# Fitting a nanobody to a greasy, arginine-lined site

How do you cover a hydrophobic patch that has positive charges along its edge? A mostly helical site on a DUF7344 domain-containing protein from Halostella poses that problem: leucine, methionine and phenylalanine sit beside arginines, which are costly to take out of water without a polar partner.

The target: MTVRNALHAGVRDIPGERTMDELFDVLSHRYRRHALVALRNRDGPTALADLAVDVAERETDEPSDENLKELAREIEISLYHVHVPKLADAEFVEFDRDRNTVRIHDGTTQSV

The starting nanobody, numbered sequentially rather than by an antibody scheme: QVQLVESGGGLVQPGGSLRLSCAASGSLSSDYLVGWYRQAPGEQRESVASMVDVGITIYADSVKGRFTISRDNAKNTVALQMNSLKPEDTAVYYCHALDDTRGREYDYWGQGTQVTVSS

This is the structural model for those sequences.
């Protein structure tokens, strides 16, 4: 973390666009990366609870049914309050709060 | 533990192209943040391009439209295609992977490959 943060020094903010530092921060958390990979493998909106199970499965090498269920519940809370909002603000995902679903955003690459 | 080895650097004229390749000795999980950084003499190392698998990519503004990062999971490599090179791109380029799975956090760095853009 600290070396990566130091390597972002000198990136200039551009009005109306997210900085390289902000995008790296969004991608720096493993739950957010697990969520993005899981969403890329799905065909449309994914219920937050189902996404949490997907992330929990990627988080551990040795899942048991009970441990996975508890981990997924904890991850769902953090996805709802922290990680999905950050992903949505960065336009990596679209979050439908009324349906509690998440889907990958069409323009996830910055090269186009 | 992963070792990263860069190749493909060299001397090229402005407007030219180079392709950098980074070979990993260990598995690069699809969940790793992988990318390229560069450092010019007297400057801090800066991020150039990064990706999470399957086309989720980030580019520095100075290279957008000229550089393309890609990943070959079967060959366990990360590449940077550099087109329309400018003297300002002269730097040592480093391959990077962030492994933060299983409750550990490791930054893996290559030793760097020199890119010199000069007429």
């Amino acid at each position: 973390m600290t070396v990566r943060n130091a390597l972002h020094a000198g990136v200039r903010d551009i009005p109306g666009e997210r900085t390289m530092d902000e995008l790296f921060d969004v991608l720096s958390h493993r739950y957010r990366r697990h969520a993005l990979v899981a969403l890329r493998n799905r065909d449309g909106p994914t219920a937050l609870a189902d996404l949490a199970v997907d992330v929990a499965e990627r988080e551990t090498d040795e899942p048991s049914d009970e441990n996975l269920k508890e981990l997924a519940r904890e991850i769902e809370i953090s996805l709802y309050h922290v990680h999905v909002p950050k992903l949505a603000d960065a336009e990596f995902v679209e979050f439908d709060r009324d349906r509690n679903t998440v889907r990958i955003h069409d323009g996830t690459t910055q090269s186009v | 533990q992963v070792q990263l080895v860069e190749s493909g650097g060299g001397l090229v004229q402005p407007g030219g192209s180079l392709r950098l390749s980074c070979a990993a000795s260990g598995s690069l999980s699809s969940d790793y943040l992988v990318g390229w950084y560069r450092q010019a003499p007297g400057e801090q190392r800066e991020s150039v391009a990064s990706m999470v698998d399957v086309g989720i990519t980030i580019y520095a503004d100075s290279v957008k439209g000229r550089f393309t990062i890609s990943r070959d999971n079967a060959k366990n490599t990360v590449a940077l295609q550099m087109n329309s090179l400018k003297p300002e791109d002269t730097a040592v380029y480093y391959c990077h992977a962030l492994d933060d799975t299983r409750g550990r956090e490791y930054d893996y760095w290559g030793q760097g490959t020199q890119v010199t853009v000069s007429s």

Every structure and outcome here is computed, with nothing measured in a lab. Each mutant is built from, and compared with, the working design, meaning the best one so far.

## 1. Asp31Arg/Ile56Glu

Is predicted binding stronger or weaker with Asp31Arg/Ile56Glu? Far weaker. In the starting nanobody, Asp31 in CDR1 hydrogen-bonds to target Arg33 and His34, while Ile56 in CDR2 rests against target Leu36 and Arg40. The mutant has no reliable placement. Reversing a charge near arginines or making a greasy contact acidic could each be responsible.

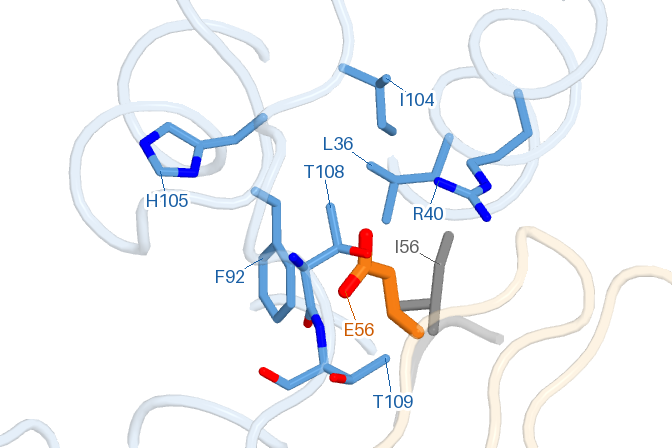
Ile56Glu near target Leu36 and Arg40, with the old side chain gray, the new one orange and target residues blue. Dashes in these pictures mark polar contacts in a single prediction; the description keeps to bonds found in a majority of the models.

## 2. Val52Asp/Gly55Gln

Does Val52Asp/Gly55Gln bring stronger modelled binding? No, it weakens sharply, leaving no dependable pose. In CDR2, Val52 lies against target Arg33, and Gly55 grazes target Thr108 and Thr109. Aspartate beside arginine looks attractive, but it may sacrifice nonpolar packing. The glutamine's effect cannot be separated out.

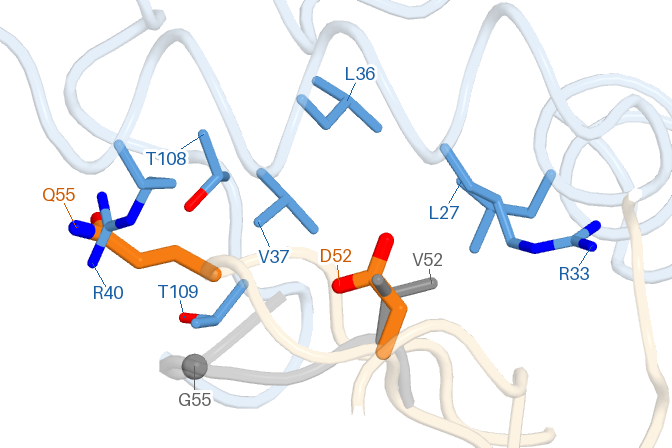
Val52Asp/Gly55Gln with target Arg33, Thr108 and Thr109.

## 3. Asp31Tyr/Val52Gly

Does Asp31Tyr/Val52Gly help or hurt the prediction? It hurts badly, and the docking becomes uncertain. Tyrosine replaces the acid that hydrogen-bonds to target His34, while glycine removes the side chain touching target Arg33. Either loss could matter.

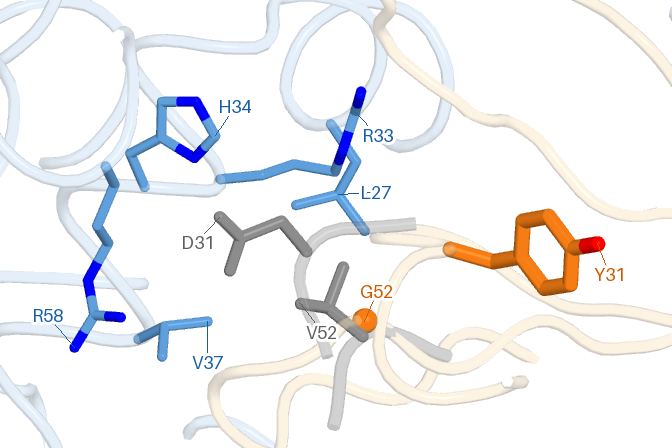
Asp31Tyr/Val52Gly beside target Arg33 and His34.

## 4. Ser30Arg

Does Ser30Arg improve predicted recognition of the target? Yes, it does. The CDR1 serine only brushes target Val37, whereas arginine reaches a hydrogen bond with target Asn41. Binder Ile58 also gains contact with target Phe24. These gains may outweigh the like charge of nearby target Arg58. Ser30Arg joins the working design.

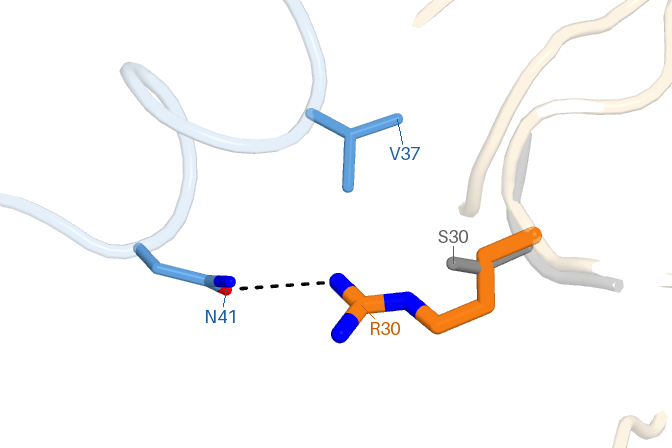
Ser30Arg with target Val37 and Asn41.

## 5. Leu33Trp

Stronger or weaker: what is expected of binding with Leu33Trp? Weaker. Both side chains at this CDR1 position contact target Phe24, Leu27 and Arg33, but with tryptophan, binder Asp31 loses its hydrogen bonds and binder Ile58 leaves target Phe92. The larger ring probably disturbs the surrounding fit.

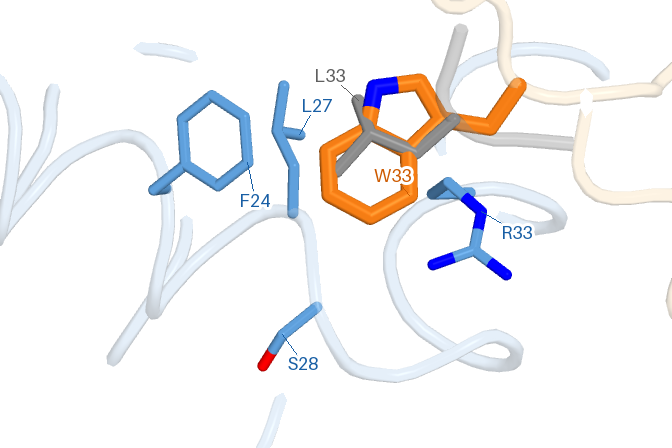
Leu33Trp among target Phe24, Leu27 and Arg33.

## 6. Asp31Asn/Ile56Gly

Is Asp31Asn/Ile56Gly predicted to bind more tightly than the working design? No, much more weakly, and no clear pose emerges. Binder Asp31 now has a salt bridge to target Arg58, which neutral asparagine cannot form. Glycine removes the side chain that meets target Leu36 and Arg40. Both changes may contribute.

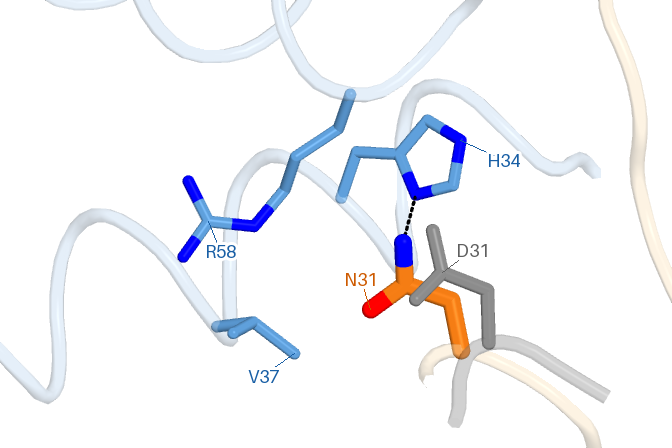
Asp31Asn near target His34, Val37 and Arg58.

## 7. Val52Thr

Does Val52Thr help or hurt modelled binding? It hurts greatly. Valine nestles against target Leu27 and Arg33, while the mutant cannot be placed reliably. Threonine has almost the same shape, with a hydroxyl replacing a methyl, so this spot appears to need a nonpolar side chain.

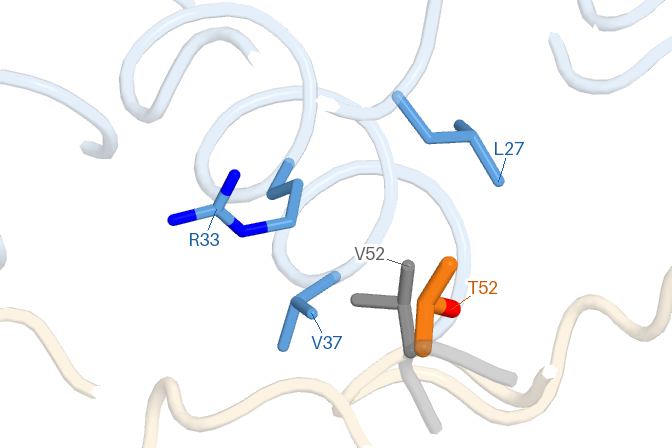
Val52Thr beside target Leu27 and Arg33.

## 8. Thr101Gln

Does Thr101Gln confer better computed recognition? No, it stays about the same. This CDR3 threonine skims target Arg30 and His34, and glutamine finds no lasting partner, so little seems to be at stake. Binder Asp31 gains contact with target Val37 without evident benefit. Threonine stays.

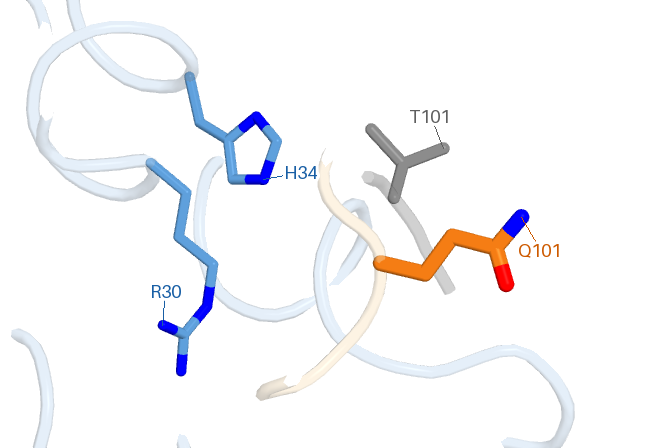
Thr101Gln with target Arg30 and His34.

## 9. Asp31Trp/Tyr59Gly

Is binding predicted to be stronger or weaker with Asp31Trp/Tyr59Gly? Weaker. Tryptophan lies across target His34, Val37 and Arg58, giving up aspartate's hydrogen bonds and salt bridge. Binder position 59 makes only glancing contact either way, and binder Thr57 gains a hydrogen bond to target Gln110. The lost polar contacts are a plausible cause, though glycine might also loosen CDR2.

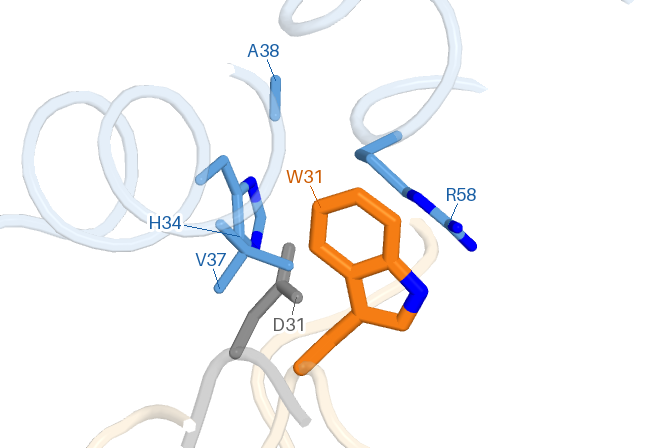
Asp31Trp near target His34, Val37 and Arg58.

## 10. Thr57Ile

Does Thr57Ile strengthen computed binding? No, it weakens it. The CDR2 threonine grazes target Gln110, whereas isoleucine presses on target Ser111, and the pose shifts. Binder Val54 gains packing, but binder Ile56 and Ile58 lose target Arg40 and Phe24, respectively. Extra bulk may displace these neighbors.

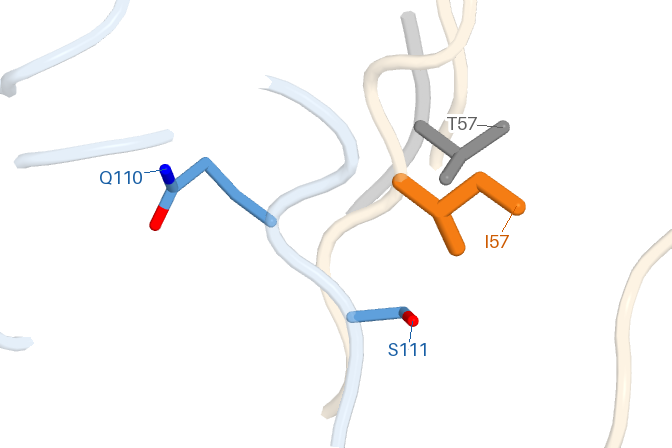
Thr57Ile beside target Gln110 and Ser111.

## 11. Leu33Asp/Asp100Trp

Is Leu33Asp/Asp100Trp expected to help or hurt? It hurts severely, leaving no trustworthy pose. One substitution puts a charge where leucine meets target Phe24 and Leu27. The other removes CDR3's salt bridge to target Arg33. Either could be costly.

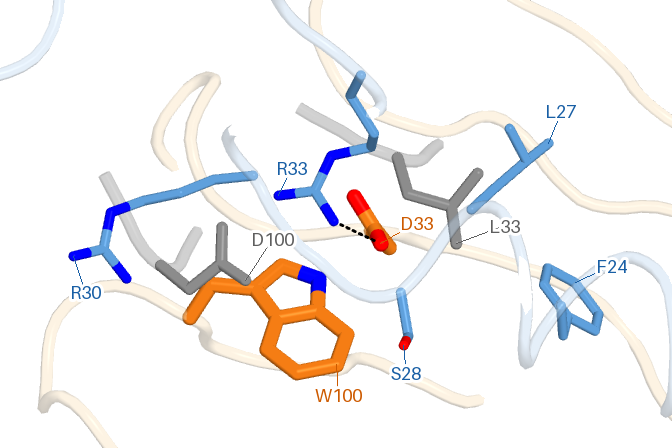
Leu33Asp/Asp100Trp with target Phe24, Leu27 and Arg33.

## 12. Gly55Glu/Ile56Ser

Does Gly55Glu/Ile56Ser improve modelled recognition? No, it becomes far worse, with the placement unresolved. Binder Gly55 shares a backbone hydrogen bond with target Gln110, which a side chain might strain. Small, polar serine is also unlikely to replace isoleucine's packing against target Leu36 and Arg40.

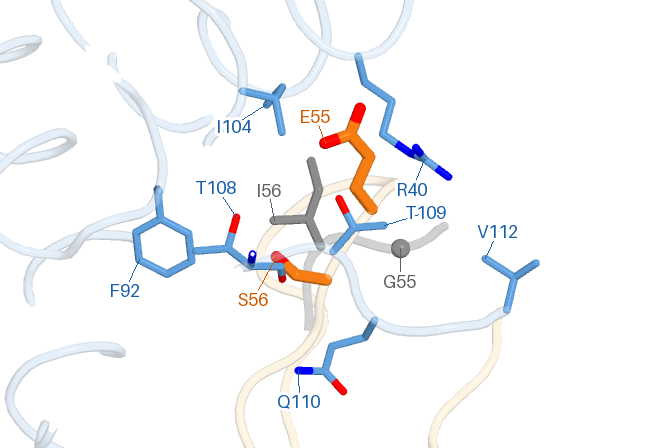
Gly55Glu/Ile56Ser near target Arg40, Phe92 and Gln110.

## 13. Leu98Met/Glu105Arg

Does predicted binding come out stronger or weaker with Leu98Met/Glu105Arg? Stronger. Methionine settles against target Ser28, which leucine hardly reaches, and arginine brushes target Phe24, where glutamate has no steady contact. Binder Asp99 gains salt bridges to target Arg30 and Arg33, and binder Asp100 meets target His29. CDR3 may seat better, though neither substitution can be credited alone. Both are carried forward.

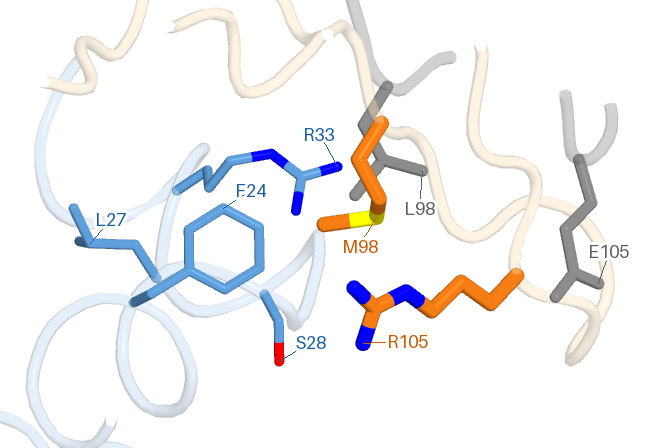
Leu98Met/Glu105Arg with target Phe24, Ser28 and Arg33.

## 14. Gly55Arg

Does Gly55Arg bring tighter binding in the prediction? No, binding weakens. Glycine sits lightly beside target Arg40, and arginine puts a second positive charge there. Repulsion or lost backbone freedom may outweigh binder Arg105's closer contact with target Phe24.

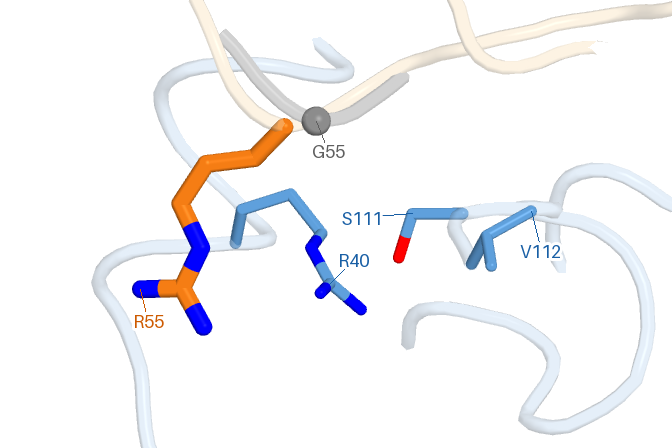
Gly55Arg near target Arg40 and Ser111.

## 15. Val52Leu

Does Val52Leu help or hurt computed binding? It hurts. Leucine keeps contact with target Arg33 but trades target Leu27 for Leu36. Binder Val54 gains packing, while binder Asp99 loses its salt bridges and binder Asp100 leaves target His29. Shape apparently matters here as well as greasiness.

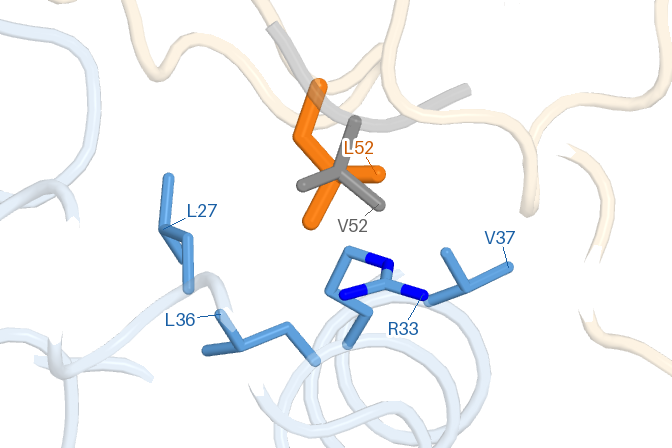
Val52Leu among target Leu27, Arg33 and Leu36.

## 16. Asp100Tyr

Is recognition predicted to improve with Asp100Tyr? No, it worsens drastically, and no convincing pose remains. The aspartate forms a salt bridge with target Arg33 and hydrogen bonds with target Arg30. Bulky, neutral tyrosine probably cannot sustain that network.

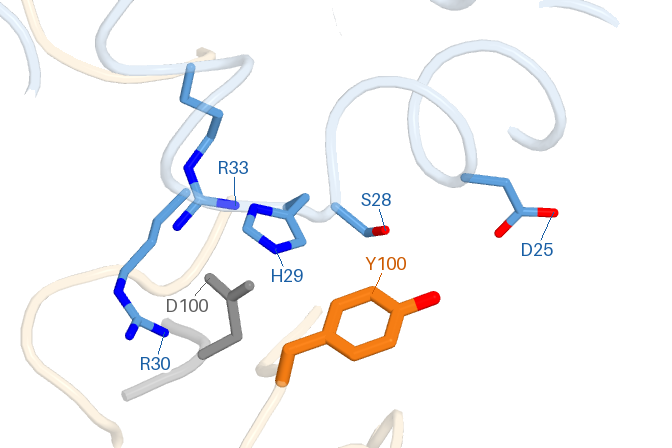
Asp100Tyr beside target His29, Arg30 and Arg33.

## 17. Arg30Tyr

Is modelled binding stronger or weaker with Arg30Tyr? Neither; it is about equal. By now binder Arg30 sits near target Arg58 without its earlier hydrogen bond, so it may have little to lose. Tyrosine makes no steady contact, and binder Asp99's salt bridges disappear. Arginine stays.

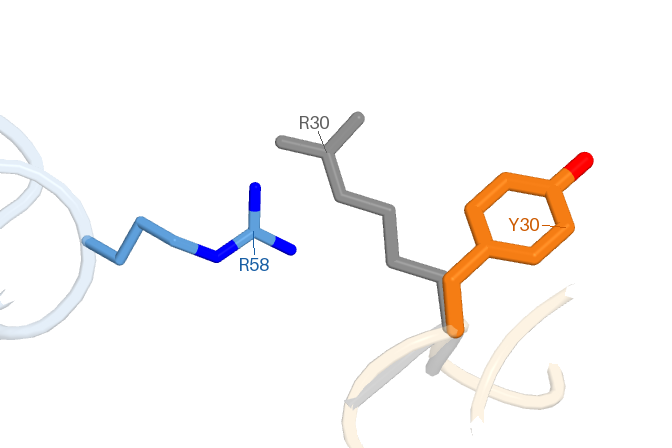
Arg30Tyr with target Arg58.

## 18. Asp99Ala

Does Asp99Ala yield stronger predicted binding? No, it roughly matches the working design. Alanine gives up the salt bridges to target Arg30 and Arg33. Elsewhere, binder Arg30 regains target Asn41, while binder Asp31 and Asp100 lose some contacts. Asp99's bridges seem dispensable, but the substitution is not kept.

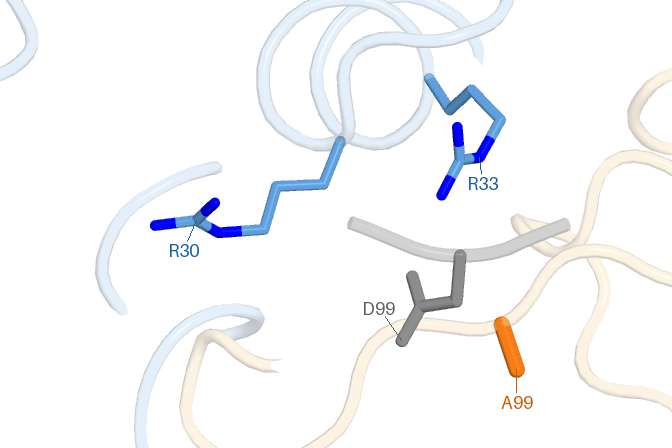
Asp99Ala near target Arg30 and Arg33.

## 19. Thr57Ala

Does Thr57Ala help or hurt predicted binding? It helps, and is kept. Threonine leans on target Ser111, whereas alanine only skims target Thr108 and Gln110. Binder Leu33 and Thr101 gain contact with target Arg33 and Arg30, respectively, although binder Asp99's bridges go. Given isoleucine's result, a smaller side chain may let the interface settle.

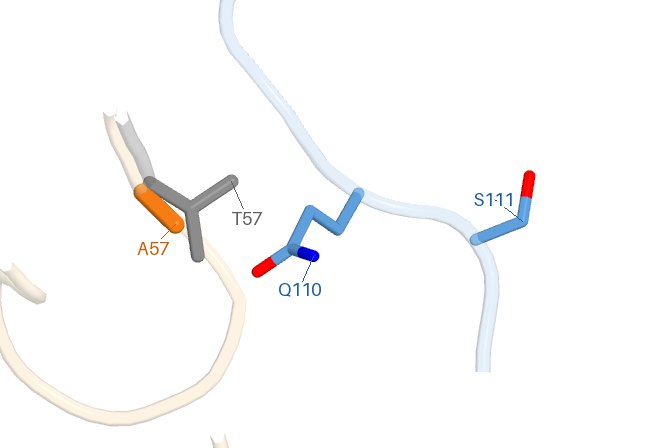
Thr57Ala beside target Gln110 and Ser111.

## What this target wants

The best design carries Ser30Arg/Thr57Ala/Leu98Met/Glu105Arg. It is predicted to bind far better than the start, with a confidently modelled interface.

Its sequence: QVQLVESGGGLVQPGGSLRLSCAASGSLSRDYLVGWYRQAPGEQRESVASMVDVGIAIYADSVKGRFTISRDNAKNTVALQMNSLKPEDTAVYYCHAMDDTRGRRYDYWGQGTQVTVSS

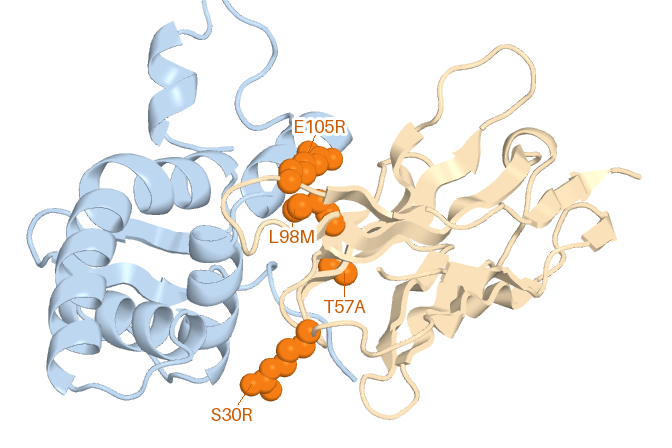
The final complex, with the target pale blue, the binder pale orange and the substituted side chains as orange spheres.

The predictions favor a closely fitted aliphatic core. Binder Leu33 and Val52 cover target Leu27 and Arg33, binder Ile56 meets target Leu36 and Arg40, and binder Ile58 spans target Met20, Leu23, Phe24, Leu27 and Phe92.

Around that core, they favor well-placed acids: binder Asp100 against target Arg30 and Arg33, and probably binder Asp31 near target His34 and Arg58, though it is never changed alone. They also prefer small residues at binder positions 55 and 57, and Met98 together with Arg105. Arginine improves on serine at binder position 30, although tyrosine later does about as well, and binder positions 99 and 101 tolerate the substitutions tried.

On the binder, the predictions argue against polarity or extra length at 52, tryptophan at 33, arginine at 55, added bulk at 57 and an aromatic ring in place of the acid at 100.